# Editing a nanobody against an epoxide hydrolase

The target is an epoxide hydrolase from the Terrabacteria group.

Target sequence: MTTTEEFMSALQNAESSKDPSGLVALHAGDVTLSNLTSKTWKGTEGAQEFWERYLGDFETIHSEFTHHHESGGQGVMEWNAKGKLKNGDDIEYRGVSIIEIKDGKVGAFRTYYDSAAFVNPAQD

Starting nanobody, numbered sequentially along the chain: EVQLVESGGGLVQAGESLRLSCAASGSTDDLFLWGWYRQPPGKQREGVAAILGSGIVGYAESVKGRFAISKANAKNTVYLQMNSLRPEDTAVYYCKVTDTYNKYWGQGTQVTVSS

Backbone model:
């Protein structure tokens, strides 16, 4: 089982359990994480914060990985995500996530997604 | 209850920048979704940008790359940096914030972009 496959499984487990500890354990001690903001989270504490905040935005969230590839120390994952925000609004969006792999651990995580999905269910 | 105060609107020329601010006060501890919406003249209100507590951000395609949403947690304030403004960005801009049970809207601030 590749590091990318372990990551995908651990992410889905974190989503279902709301406990990111198994996912965070896959990250290198000097990991960096980024999303579409200008912030970069760093280190084990950064990874814990990143995934806790991610899970905390949703009442429910599930990522379905539709394609993945691992080569040259890099994993690329295409996914669809469905869930509910904390206020009960449904959310569905898709994206791509990339991990850089060092010694079987995640050394960097970057994610890119359909950002318009988060502005449109605000019609009240 | 949450009260919202928007500021930073005005009249500018195409290509210029503006920064909108929205300060939230009251029972703000449970807010988790902050957004900017706009209503162009004669059109329905549309979403512009949103930010969640995790730092997840979303942008409408028409503003992606030109606008940036950010939040100052210590000030309970969300910002919209609007660069490279175009006449079609002319609208009343509204701040919206959401907790588990309620959605709160600001009064709106006018942005007018002349050619």
């Amino acid at each position: 089982m590749t590091t990318t496959e372990e990551f995908m499984s651990a992410l889905q487990n974190a989503e279902s359990s709301k406990d990111p500890s198994g996912l965070v354990a896959l990250h290198a001690g000097d990991v960096t994480l980024s999303n579409l903001t200008s912030k970069t989270w760093k280190g084990t504490e950064g990874a814990q914060e990143f995934w806790e905040r991610y899970l905390g935005d949703f009442e429910t969230i599930h990522s379905e990985f539709t394609h993945h590839h691992e080569s040259g120390g890099q994993g690329v994952m295409e996914w669809n995500a469905k869930g509910k925000l904390k206020n009960g609004d449904d959310i569905e969006y898709r994206g791509v996530s990339i991990i850089e792999i060092k010694d079987g651990k995640v050394g960097a995580f970057r994610t890119y997604y359909d950002s318009a999905a988060f502005v449109n269910p605000a019609q009240d | 209850e949450v009260q919202l105060v928007e500021s930073g609107g005005g009249l500018v020329q195409a290509g210029e920048s503006l920064r909108l601010s929205c300060a939230a006060s009251g029972s703000t501890d449970d807010l988790f979704l902050w957004g900017w919406y706009r209503q162009p003249p004669g059109k329905q209100r549309e979403g512009v940008a949103a930010i969640l507590g995790s730092g997840i951000v979303g942008y409408a395609e028409s503003v992606k790359g030109r606008f940036a949403i950010s939040k100052a947690n210590a000030k309970n304030t969300v910002y919209l940096q609007m660069n490279s403004l175009r006449p079609e960005d002319t609208a009343v801009y509204y701040c919206k914030v959401t907790d588990t049970y309620n959605k709160y809207w600001g009064q709106g601030t006018q942005v007018t972009v002349s050619s």

All structures and outcomes here are computed, and none has been checked by experiment.

## CDR2 and the target's aromatic patch

The first trial was I56→L, in the binder's CDR2, where isoleucine rested against the target's F58, Y113 and F118. The edit was predicted to be advantageous, and this design became the current lead. Leucine kept F58 and Y113 but not F118. Its branch lies farther from the backbone, which may suit these rings, although the contacts alone did not explain the gain.

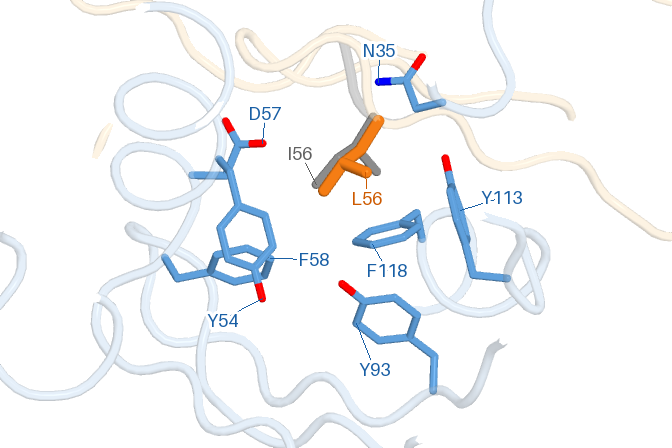
I56→L near target F58, Y113 and F118, with the old side chain gray, the new one orange and target residues blue. Only one of the repeated predictions is pictured each time, with dashes for its possible hydrogen bonds; only those that persist from model to model count as bonds in the text.

## CDR3 and CDR1

Next came K96→L in CDR3, replacing a lysine with no lasting target contact. The predicted effect was negative, so the current lead stayed. Leucine found no partner either, and binder W105 lost touch with target D124. Any role for the lysine was probably indirect.

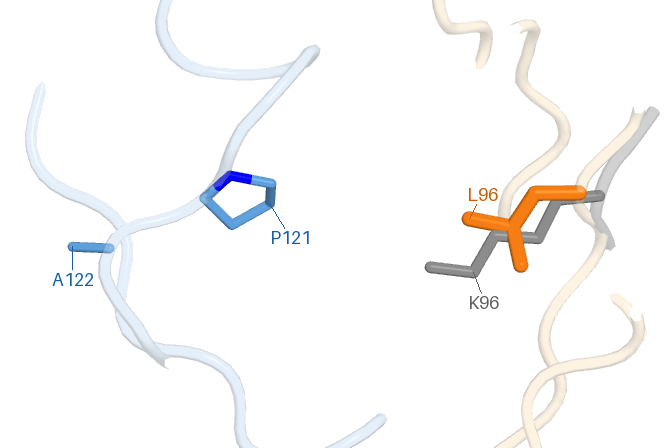
K96→L with target P121 and A122.

In CDR1, F32→L replaced a ring lying against the target's loop residues K86 and N87. The predicted loss was large, and the edit was dropped. The complex could no longer be modelled with confidence, suggesting that a smaller hydrophobic group could not stand in for the flat ring.

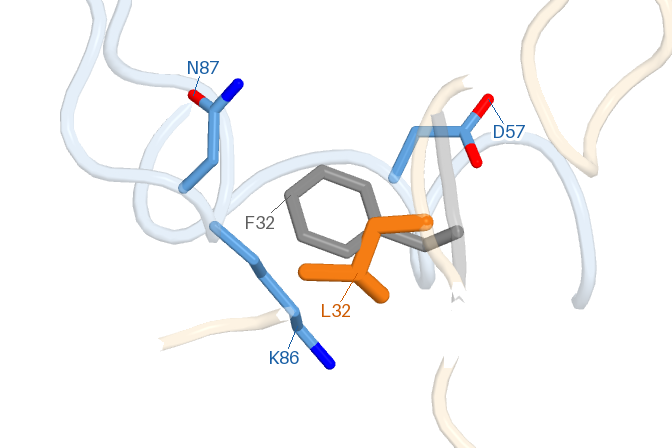
F32→L with target D57, K86 and N87.

## Along CDR2

V57→I lengthened a binder side chain that touched target L36 and T37, while its backbone hydrogen-bonded to target Y113. This variant was predicted to bind more weakly and was set aside. Those contacts all survived, though binder W105 again parted from target D124. There may be little room for an extra carbon, but no local change showed this.

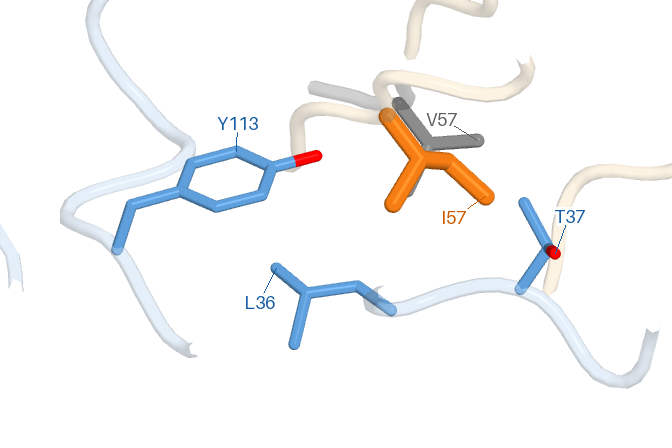
V57→I with target L36, T37 and Y113.

G53→E put an acidic side chain on a binder glycine that only grazed target R53 and D57. It was predicted to be tolerated, with no real gain, and was not kept. Glutamate also just skimmed both residues and formed no salt bridge. The W105 contact vanished here too, so its loss alone was unlikely to explain the earlier setbacks.

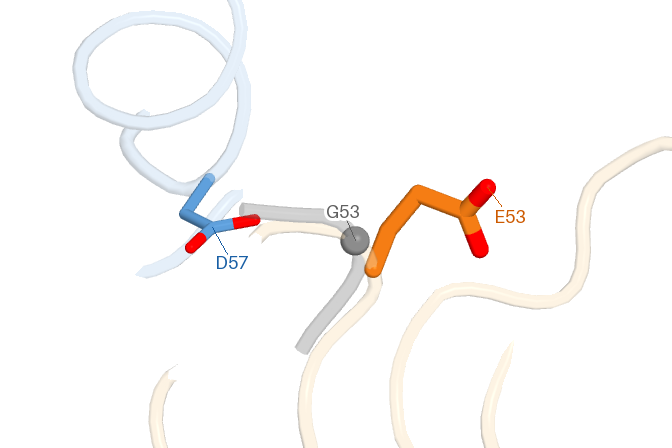
G53→E beside target D57.

## Facing the K86–N87 loop

With F32→M, the binder's ring against target K86 and N87 gave way to a flexible chain. The edit was predicted to be severely damaging and was discarded. As with leucine, no reliable binding arrangement emerged. Hydrophobicity alone seemed insufficient at this position.

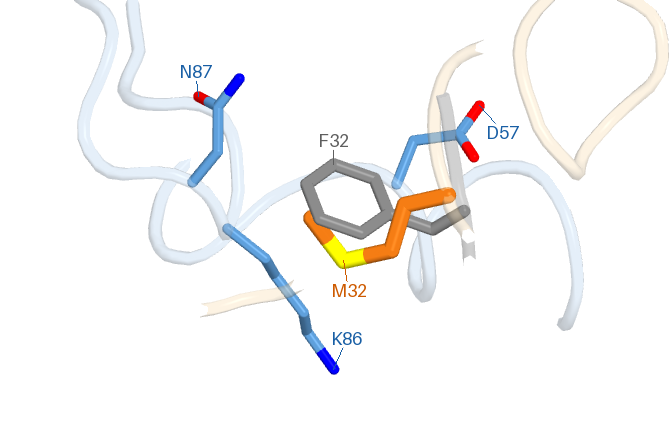
F32→M with target D57, K86 and N87.

T100→S removed a methyl group from a CDR3 residue in faint contact with the same target pair. Predicted binding was essentially unchanged, and the current lead stood. Serine remained just as peripheral, so the methyl probably contributed little. A new hydrogen bond from binder K64 to target S115 brought no evident benefit.

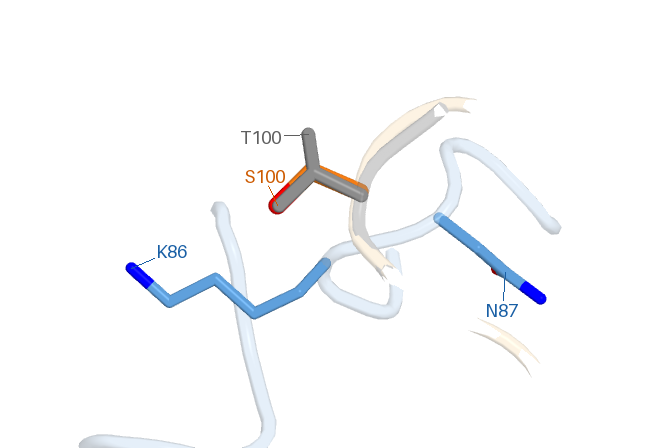
T100→S with target K86 and N87.

## Around the target's S115–V119 helix

At the end of CDR2, Y59→R replaced a tyrosine that brushed target S115, A116 and V119. The result was a predicted loss, and tyrosine stayed. Arginine lightly touched S115 and V119, lost A116 and gained no salt bridge. A charge may be a poor match for this uncharged surface.

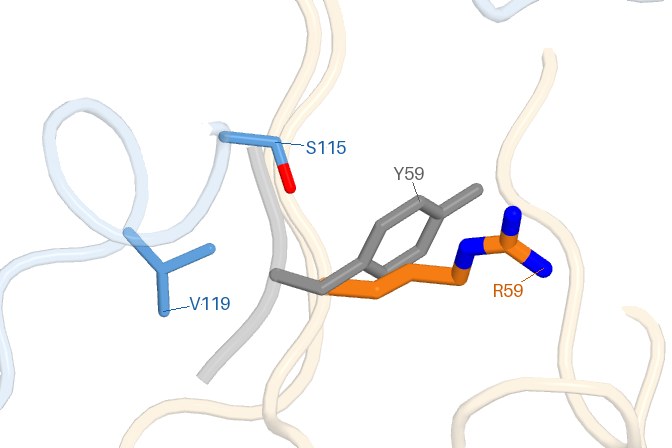
Y59→R with target S115 and V119.

L33→Q made a CDR1 residue polar where leucine had no persistent target contact. The predicted effect was negative, and the edit went no further. Glutamine came just within reach of target L85, N87 and F118 without hydrogen bonding to them. Leucine may have supported the binder's own loop, or the amide may have been ill suited to its partly hydrophobic surroundings.

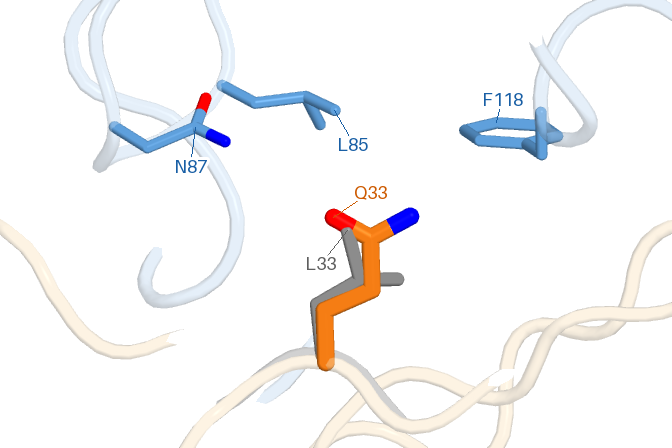
L33→Q with target L85, N87 and F118.

K96→Y offered a large ring in place of the CDR3 lysine that had no steady partner on the target. The design was predicted to bind more weakly and was not carried forward. Tyrosine made glancing contact with target F118 and N120, while binder W105 left target D124. Both replacements had removed a positive charge, which may have mattered, but the contacts gave no clear explanation.

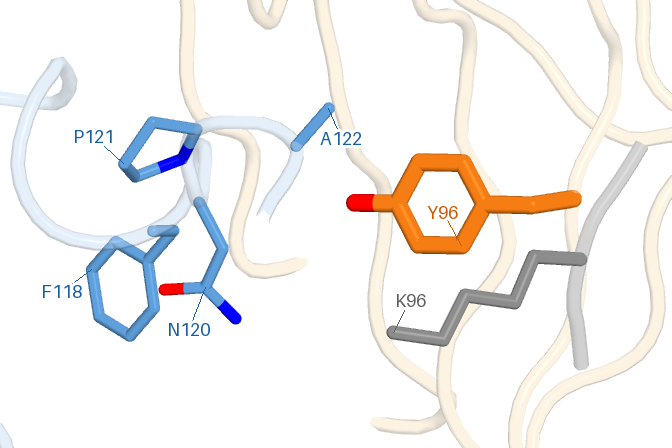
K96→Y with target F118, N120, P121 and A122.

## CDR2 against the R53–D57 helix

S54→L changed a CDR2 serine that nestled against target R53 and hydrogen-bonded to target D57 through both side chain and backbone. The predicted effect was strongly negative, leaving the current lead in place. The nanobody could not be placed confidently on the target. Leucine lacks the hydroxyl and adds bulk, and either could have upset this close polar contact.

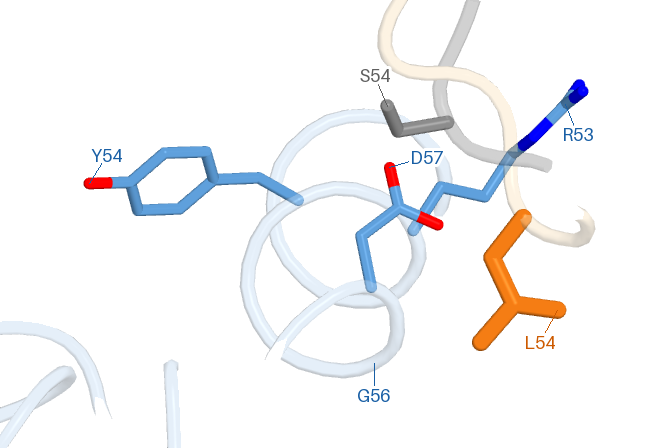
S54→L with target R53, Y54, G56 and D57.

G53→D placed a short acid at the binder glycine that skimmed target R53 and D57. This variant was predicted to bind more tightly and became the current lead, retaining L56. Aspartate formed a salt bridge with target R53 and a backbone hydrogen bond with target D57, despite sitting near that residue's like charge. Binder F32 also reached target L85. Since glutamate had brought no gain, the shorter side chain's geometry probably mattered beyond its charge.

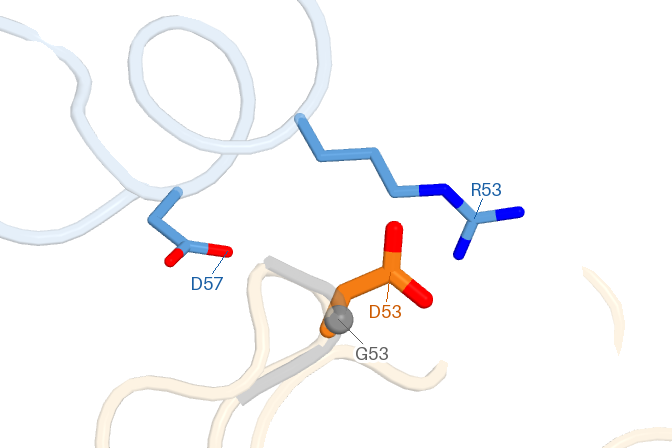
G53→D with target R53 and D57.

## CDR1 and CDR3 at the L85–N87 stretch

F32→P replaced the CDR1 ring, which now lay across target L85, K86 and N87. A large predicted loss followed, and phenylalanine stayed. Proline kept K86 and N87 but lost L85, and binder K103 lost its salt bridge to target D89. New hydrogen bonds from binder T98 to target N87, and from binder T100 to the target's K86 backbone, did not compensate. Like leucine and methionine, proline lacks the broad aromatic face this site seemed to favor.

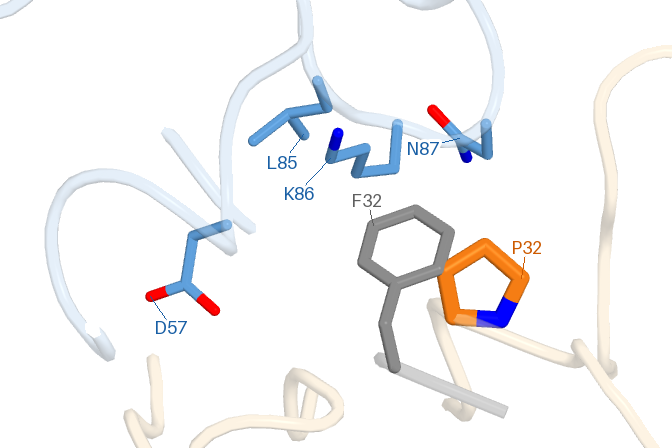
F32→P with target D57, L85, K86 and N87.

D99→S removed a CDR3 charge that had only marginal contact with target N87. The edit was predicted to be tolerated, but offered no advantage and was left out. Serine was similarly distant, suggesting that the charge did little at the interface.

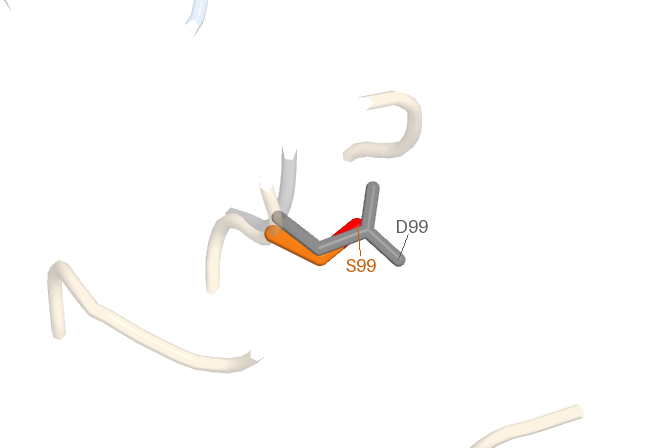
D99→S, with no target residue close enough to be drawn.

## The CDR2 turn

S54→R put a long, positive side chain in place of the binder serine that touched target R53 and hydrogen-bonded to target D57. It was predicted to be highly damaging and was rejected. No dependable model of the complex resulted. Arginine could in principle pair with D57, but it might also repel R53. Together with leucine, it pointed to a site that needs a small hydrogen-bonding residue.

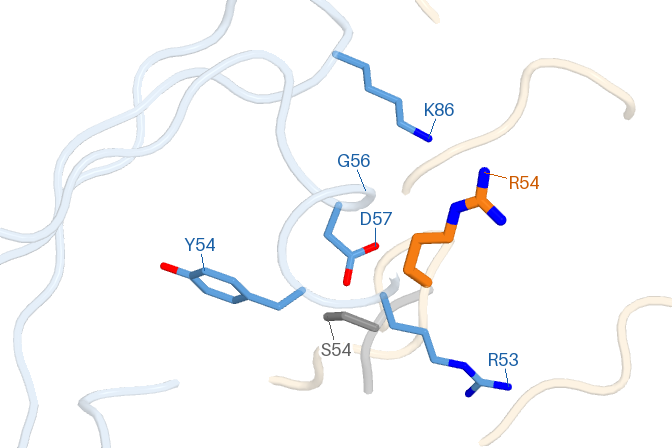
S54→R with target R53, Y54, D57 and K86.

G55→D added a side chain to a CDR2 glycine that lightly touched target N35, T37 and Y113. The outcome was a predicted gain, making this the current lead. Aspartate settled against target W41 and made a backbone hydrogen bond with target N35, probably anchoring the turn to a loop it had only skimmed. Elsewhere, binder framework residue K71 came near the like charge of target R53.

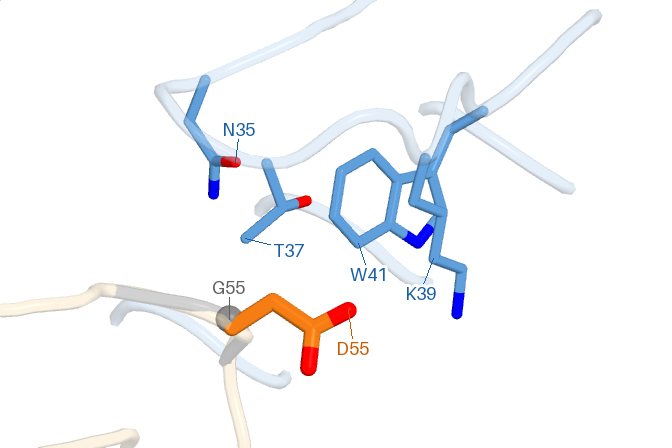
G55→D with target N35, T37, K39 and W41.

## What this target wants from a binder

The best design combined I56→L, G53→D and G55→D, all in CDR2. It was predicted to bind far better than the starting nanobody, with a confidently modelled interface.

Final sequence: EVQLVESGGGLVQAGESLRLSCAASGSTDDLFLWGWYRQPPGKQREGVAAILDSDLVGYAESVKGRFAISKANAKNTVYLQMNSLRPEDTAVYYCKVTDTYNKYWGQGTQVTVSS

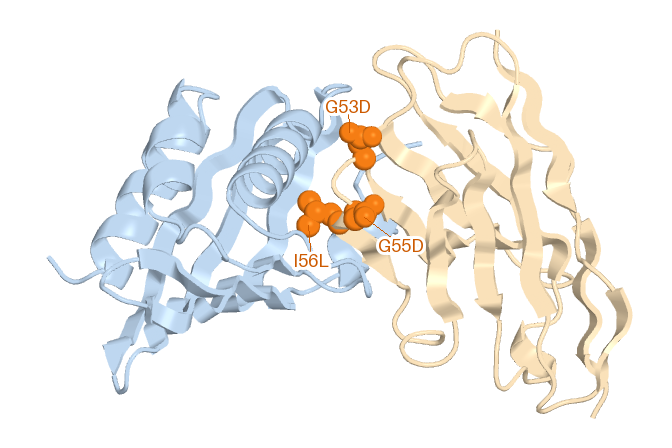
The final complex, with the target pale blue, the binder pale orange and the side chains that differ from the start as orange spheres.

The predictions favor an interface carried mainly by CDR2. Facing the target's R53–D57 helix, they favor a short acid at binder position 53 and a small hydroxyl at 54. In the final model, binder D53 made backbone hydrogen bonds with target R53 and D57 but no longer showed its salt bridge, so that pairing is uncertain. Aspartate at binder position 55 suits target N35 and W41.

Hydrophobic residues complete the loop. Binder L52 lies against target D57 and F118, and binder L56 meets target F58, Y113 and, once again in the final model, F118. Valine is favored over isoleucine at binder position 57, beside target L36 and T37.

Outside CDR2, the predictions favor phenylalanine at binder position 32, covering target L85 through N87. CDR3 adds T98 against target N87 and a salt bridge from K103 to target D89, while positions 99 and 100 each tolerate serine.

Above all, the predictions argue against losing the binder's F32 ring or putting a bulky residue in place of S54. They also favor retaining binder L33, Y59 and K96, where the replacements tried were predicted to weaken binding even though the original residues had little or no steady contact with the target.